Fitting an antibody Fv to a DUF3052 protein

A protein surface that mixes charged side chains, exposed backbone and small nonpolar patches poses a chemical problem: a binder must cover it while replacing the hydrogen bonds that water supplied. The site here lay on a DUF3052 domain-containing protein from Aeromicrobium. All structures and binding outcomes below were computed, and none was measured.

Target: MSTDVTNAEKLRISDGFVVWVIGTTVEETSLLDPMPEGAEMIETRDEEEPEPVDAAILFADERTQLADSFDEVLPQLGSIPVVWVAFPVHDDQIGEDAIQELVADYGWYAVESILLDDSFAALRIEQE

Starting Fv: VH: EVQLVQSGAEVKKPGASVKVSCKASGYTLSDERIHWVRQAPGQGLEWIGGIDLVFGFAYYRRKFQGRVTMTADTSTSTVYMELSSLRSEDTAVYYCARIPYEDGRVIYAFAYWGQGTLVTVSS VL: DVQVTQSPSSLSASVGDRVTITCRSSQSLQLGLSYNLLSWYLHKPGKAPQLLIYDASNRASGVPDRFSGSGSGTDFTLTISSLQPEDFATYYCLQTWISPYTFGQGTKVEIK

Numbering runs sequentially along each chain, without an antibody scheme. Antibody residues are marked heavy-chain or light-chain, and all others belong to the target.

1. The first step combined light-chain Y35R+W97Y. The tyrosine, in CDR-L1, had hydrogen-bonded to target Glu9, while the tryptophan, in CDR-L3, lay against Pro81 and bonded to Arg12 through its backbone. As modelled, the pair was a large gain for binding and was kept. The arginine formed a salt bridge with Glu9, and the new tyrosine only grazed the target. Charge pairing may have helped, although neither mutation was tested alone.

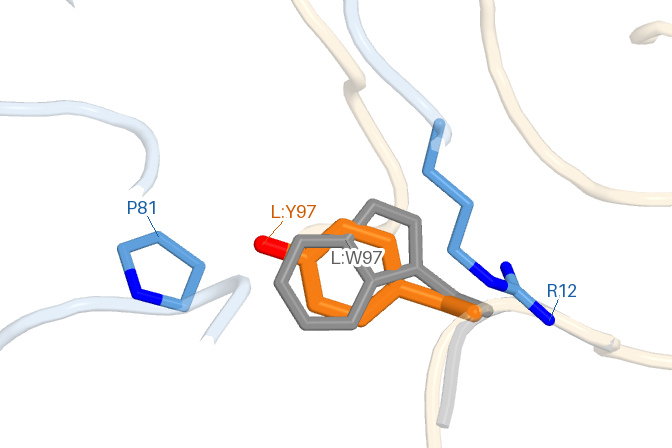
Light-chain W97Y beside target Arg12 and Pro81, with the old side chain gray, the new one orange and target residues blue. In every panel, a dashed line is a polar contact in that particular model; only those that persist from model to model count as bonds in the text.

2. Heavy-chain R33N + light-chain I98S replaced a CDR-H1 arginine salt-bridged to Glu112 and a CDR-L3 isoleucine resting on Glu126. The pair merited a look because it improved predicted binding, and it was carried forward. The asparagine hydrogen-bonded to the Ser113 backbone, the serine made little contact, and heavy-chain Asp31 gained a salt bridge with Lys10. Small polar groups perhaps suited these strands better than bulky ones.

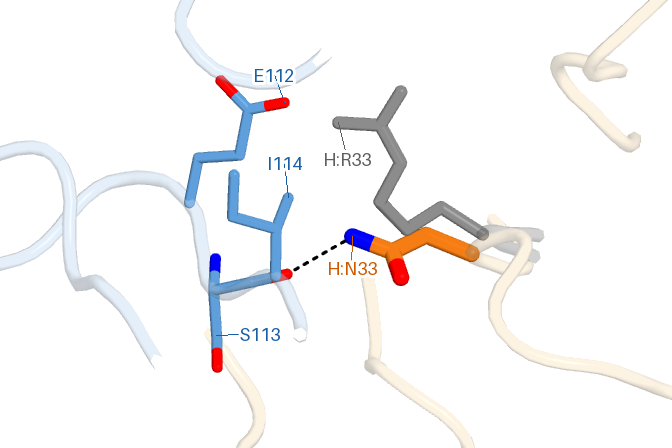
Heavy-chain R33N beside target Glu112, Ser113 and Ile114.

3. Heavy-chain D52N+F55L altered CDR-H2, where the aspartate had hydrogen-bonded to Ser113 and the phenylalanine had touched Val89, Glu96, Leu115 and Ala121. On a quick reading of the prediction, the pair seemed to help binding, and it was kept. The asparagine bonded to the Ser113 backbone, and the leucine retained only Leu115. Removing a charge near an acidic surface, or relieving crowding, could explain the gain.

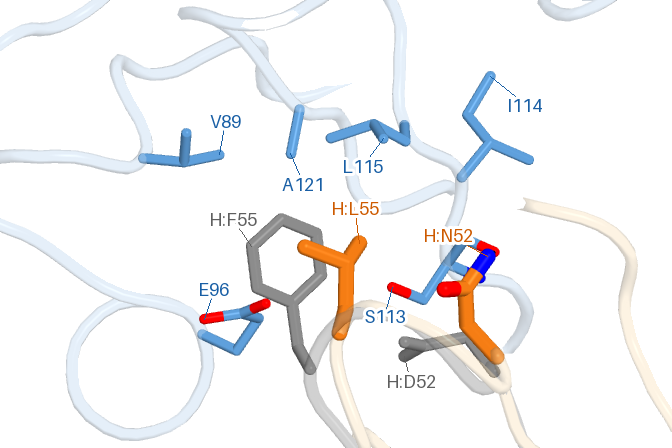
Heavy-chain D52N+F55L beside target Glu96, Ser113 and Leu115.

4. Heavy-chain V106P+Y108H changed two CDR-H3 residues that hydrogen-bonded to Glu9, the valine through its backbone. With these mutations, the modelled antibody appeared to bind about as tightly, and they were dropped. Proline still touched Glu9 and histidine touched Arg12, but both hydrogen bonds vanished, as did the salt bridge from light-chain Arg35. The contacts did not explain this tolerance.

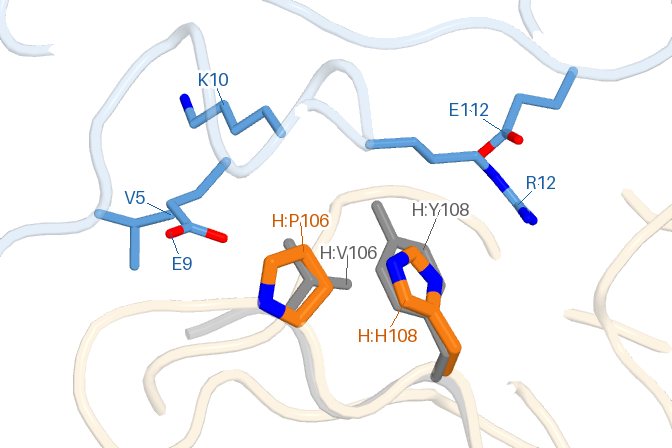
Heavy-chain V106P+Y108H beside target Glu9 and Arg12.

5. Heavy-chain R105G+Y108E removed an arginine lying against Glu9 and the tyrosine spanning Glu9 and Arg12. Against the best design so far, the variant ranked about equally for predicted binding and was set aside. The glutamate formed a salt bridge with Arg12, but CDR-H3 largely released Glu9. Gain and loss may have cancelled.

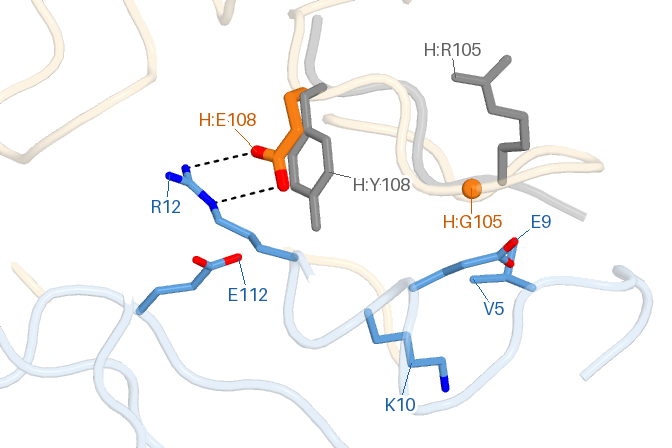
Heavy-chain R105G+Y108E beside target Val5, Glu9 and Arg12.

6. Heavy-chain G104S + light-chain S99N replaced a glycine skimming Asp4, Val5 and Glu9, and a serine contacting Val111 and Glu126. As modelled, the pair was a non-event for binding and was not kept. The new serine hydrogen-bonded to Asp4, and the asparagine added bonds to Arg124 and the Val111 backbone. These perhaps only repaid the cost of displacing water.

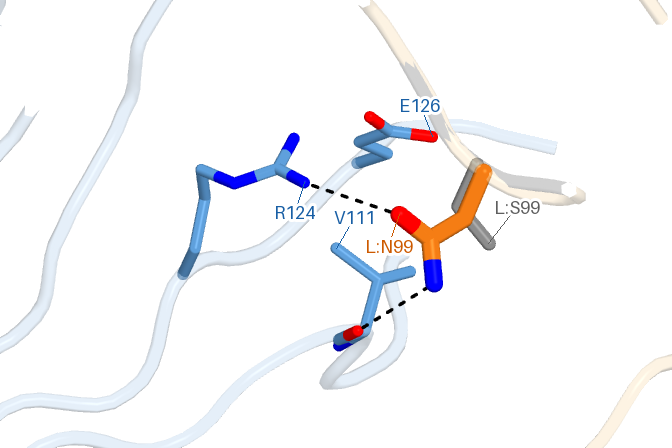
Light-chain S99N beside target Val111, Arg124 and Glu126.

7. Heavy-chain D31N+Y101E changed an aspartate that by now lacked a steady partner and a tyrosine resting on Val5. On inspection, the pair scarcely moved predicted binding, and it was left behind. The asparagine reached Ile114 and bonded to the Leu115 backbone, while the glutamate still touched Val5. Neither position appeared to depend on its original side chain.

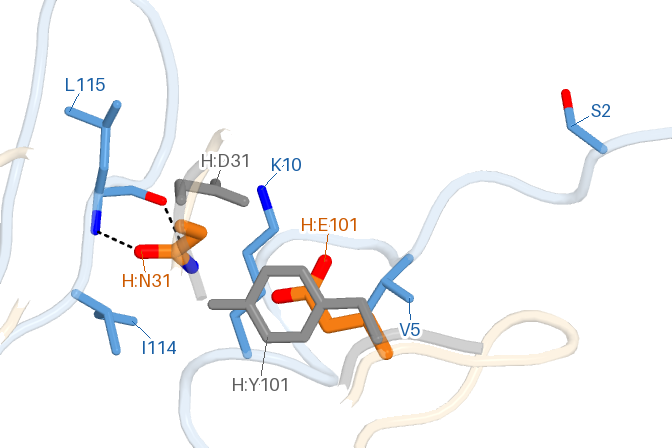
Heavy-chain D31N+Y101E beside target Val5, Ile114 and Leu115.

8. Light-chain S34A+S98A removed the hydroxyls from a serine hydrogen-bonded to Asp15 and another brushing Arg124 and Glu126. In the prediction, the pair seemed binding-neutral and was not adopted. Light-chain Ala34 and Leu33 both lacked the former bonds to Asp15, suggesting that this target loop contributed little.

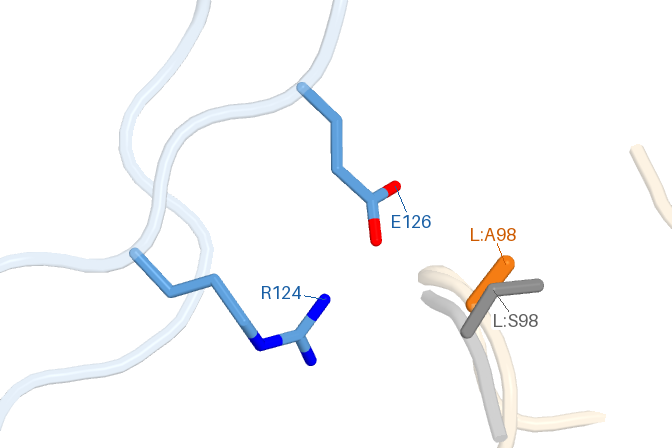
Light-chain S98A beside target Arg124 and Glu126.

9. Heavy-chain L55G + light-chain Y101F removed a side chain touching Leu115 and altered a tyrosine hydrogen-bonded to Arg12. With both mutations, the antibody was predicted to bind about as tightly, and neither was retained. Glycine and phenylalanine made only glancing contacts, so both original interactions were probably dispensable.

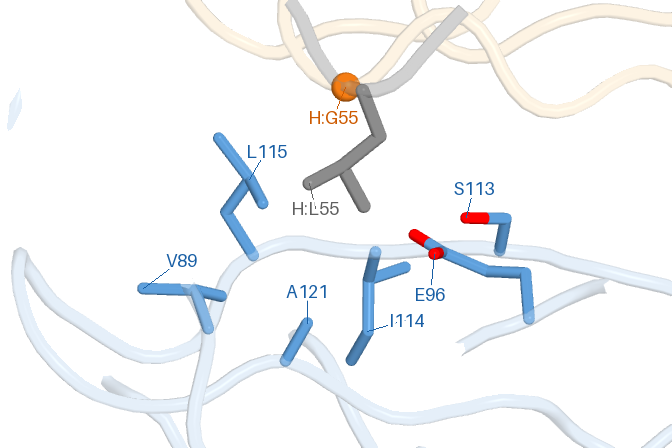
Heavy-chain L55G beside target Ser113 and Leu115.

10. Heavy-chain F57Y + light-chain L31W enlarged two nonpolar residues. The phenylalanine had nestled among Glu96, Gln100, Ala110, Ser113 and Leu123, and the leucine against Arg12, Ser14 and Phe17. Compared with the best design so far, the variant ranked lower for predicted binding and was rejected. The tyrosine lost Gln100, and although the tryptophan bonded to the Arg12 backbone, CDR-L1 lost its hydrogen bonds to Asp15. Since step 8 tolerated that loss, a poorly accommodated hydroxyl or indole was a likelier cause.

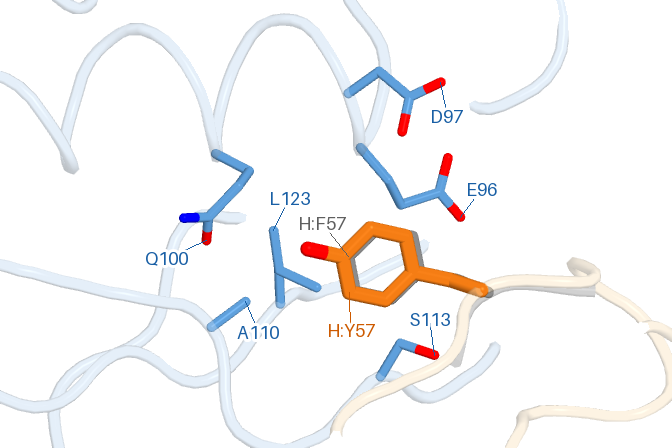
Heavy-chain F57Y beside target Glu96, Gln100, Ala110 and Leu123.

11. Heavy-chain R105K+V106I made conservative changes to two residues contacting Glu9. By the computed result, the pair was immaterial to binding, and it was dropped. Both residues kept their contacts, and the isoleucine also reached Lys10. Preserving the charge and the backbone hydrogen bond probably left the interface much as before.

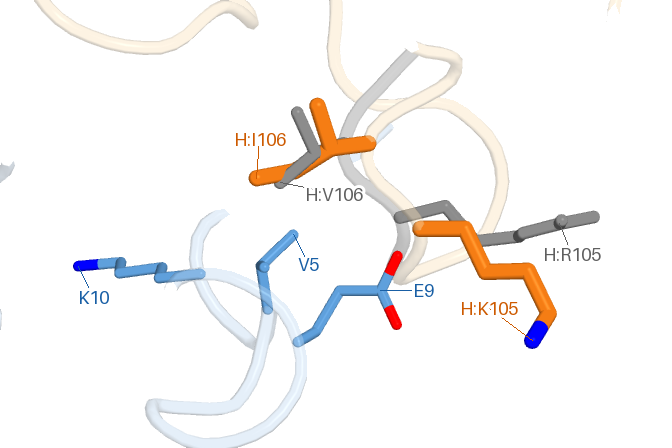
Heavy-chain R105K+V106I beside target Glu9 and Lys10.

12. Heavy-chain Y108F + light-chain L33S altered the tyrosine bonded to the Glu9 backbone and a leucine contacting Asp15 and Gly16. The pair was instructive because it hardly shifted predicted binding, though it was not kept. The phenylalanine stayed against Arg12 without bonding to Glu9, and the serine nearly released Asp15. Water may have compensated for the lost hydrogen bonds.

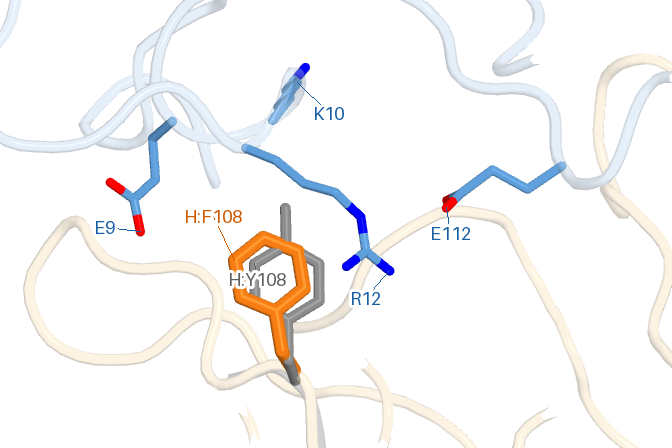
Heavy-chain Y108F beside target Glu9 and Arg12.

13. Heavy-chain L55W+Y59R replaced the CDR-H2 leucine on Leu115 and a tyrosine lying across Val111 and Glu112. In the prediction, the pair seemed to hurt binding greatly and was rejected. The tryptophan regained the contacts phenylalanine had made before step 3, while the arginine touched Tyr109 and Val111 but lost Glu112. Crowding by the indole or loss of the tyrosine's flat ring could have been responsible.

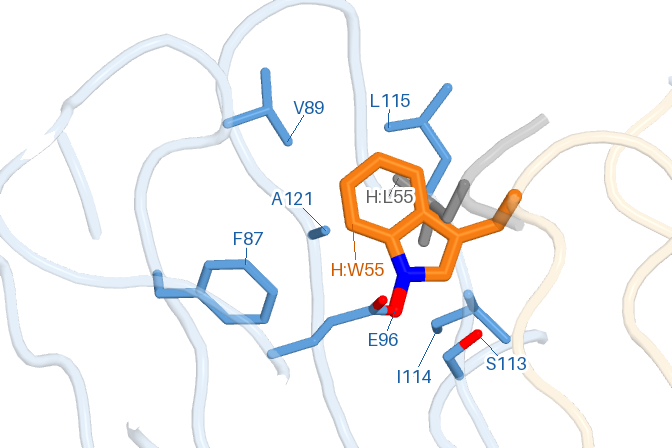
Heavy-chain L55W beside target Val89, Glu96, Leu115 and Ala121.

14. Heavy-chain G104Y + light-chain L33V changed the glycine near Asp4 and the leucine on Asp15 and Gly16. With these mutations, the modelled antibody appeared to bind about as tightly, and they were set aside. The tyrosine leaned on Asp4, and the valine preserved the backbone bonds to Asp15. There was apparently room for a ring but little reward for it.

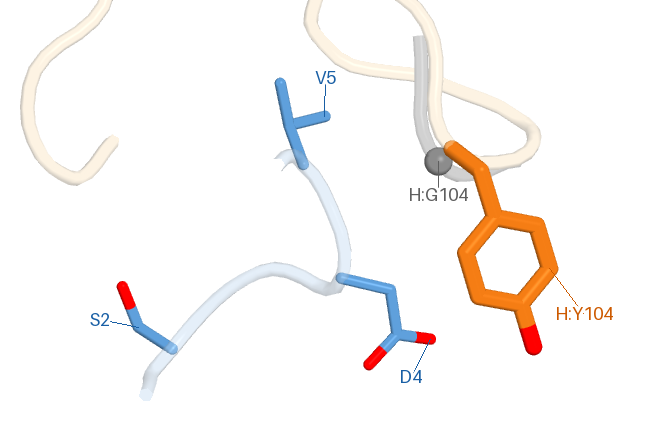
Heavy-chain G104Y beside target Ser2, Asp4 and Val5.

15. Heavy-chain D31F + light-chain G32A replaced the unpartnered aspartate and a glycine grazing Ser14, Asp15 and Phe17. Set against the best design so far, the variant ranked about equally for predicted binding and was not adopted. The phenylalanine found no lasting contact, the alanine remained marginal, and light-chain Leu33 lost Asp15, again suggesting that this contact was optional.

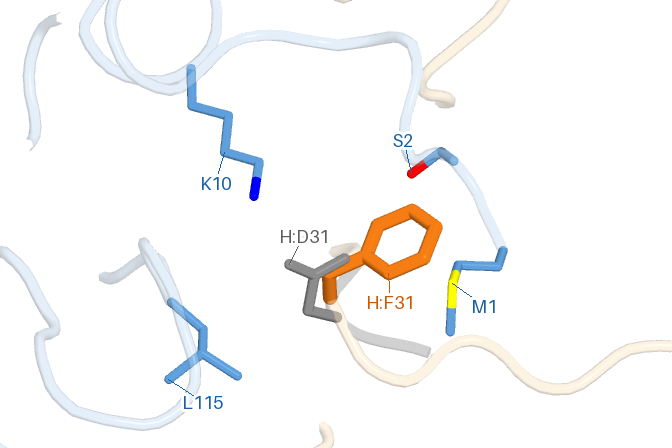
Heavy-chain D31F beside target Lys10 and Leu115.

The best design overall came from step 3 and ranked far above the start for predicted binding, with a confidently modelled interface. It carried heavy-chain R33N+D52N+F55L and light-chain Y35R+W97Y+I98S.

Final Fv: VH: EVQLVQSGAEVKKPGASVKVSCKASGYTLSDENIHWVRQAPGQGLEWIGGINLVLGFAYYRRKFQGRVTMTADTSTSTVYMELSSLRSEDTAVYYCARIPYEDGRVIYAFAYWGQGTLVTVSS VL: DVQVTQSPSSLSASVGDRVTITCRSSQSLQLGLSRNLLSWYLHKPGKAPQLLIYDASNRASGVPDRFSGSGSGTDFTLTISSLQPEDFATYYCLQTYSSPYTFGQGTKVEIK

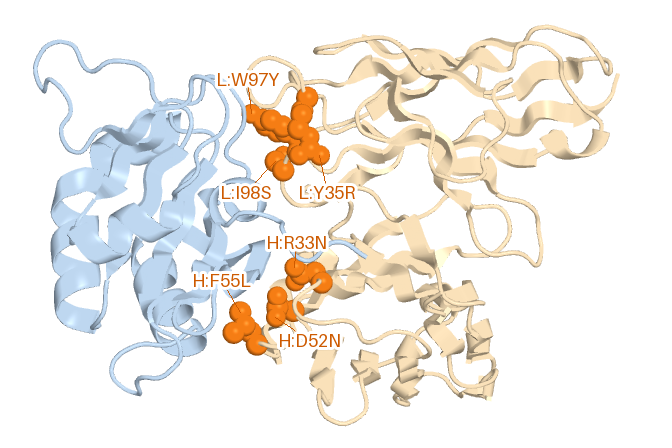
The final complex, with the target pale blue, the antibody pale orange and side chains differing from the start as orange spheres.

Along the target's strands, the predictions favored neutral asparagines at heavy-chain 33 and 52 facing the Ser113 backbone, a leucine or smaller residue at heavy-chain 55, and the rings of heavy-chain Phe57 and Tyr59 over Ala110 to Ser113. Elsewhere they favored light-chain Arg35 near Glu9, light-chain Leu31 against Arg12 and Phe17, and the reduced bulk of light-chain Tyr97 and Ser98. Because mutations came in pairs, each individual preference remained an inference. The combinations to avoid were tryptophan at heavy-chain 55 with arginine at heavy-chain 59, and tyrosine at heavy-chain 57 with tryptophan at light-chain 31. Extra hydrogen bonds alone brought no predicted benefit.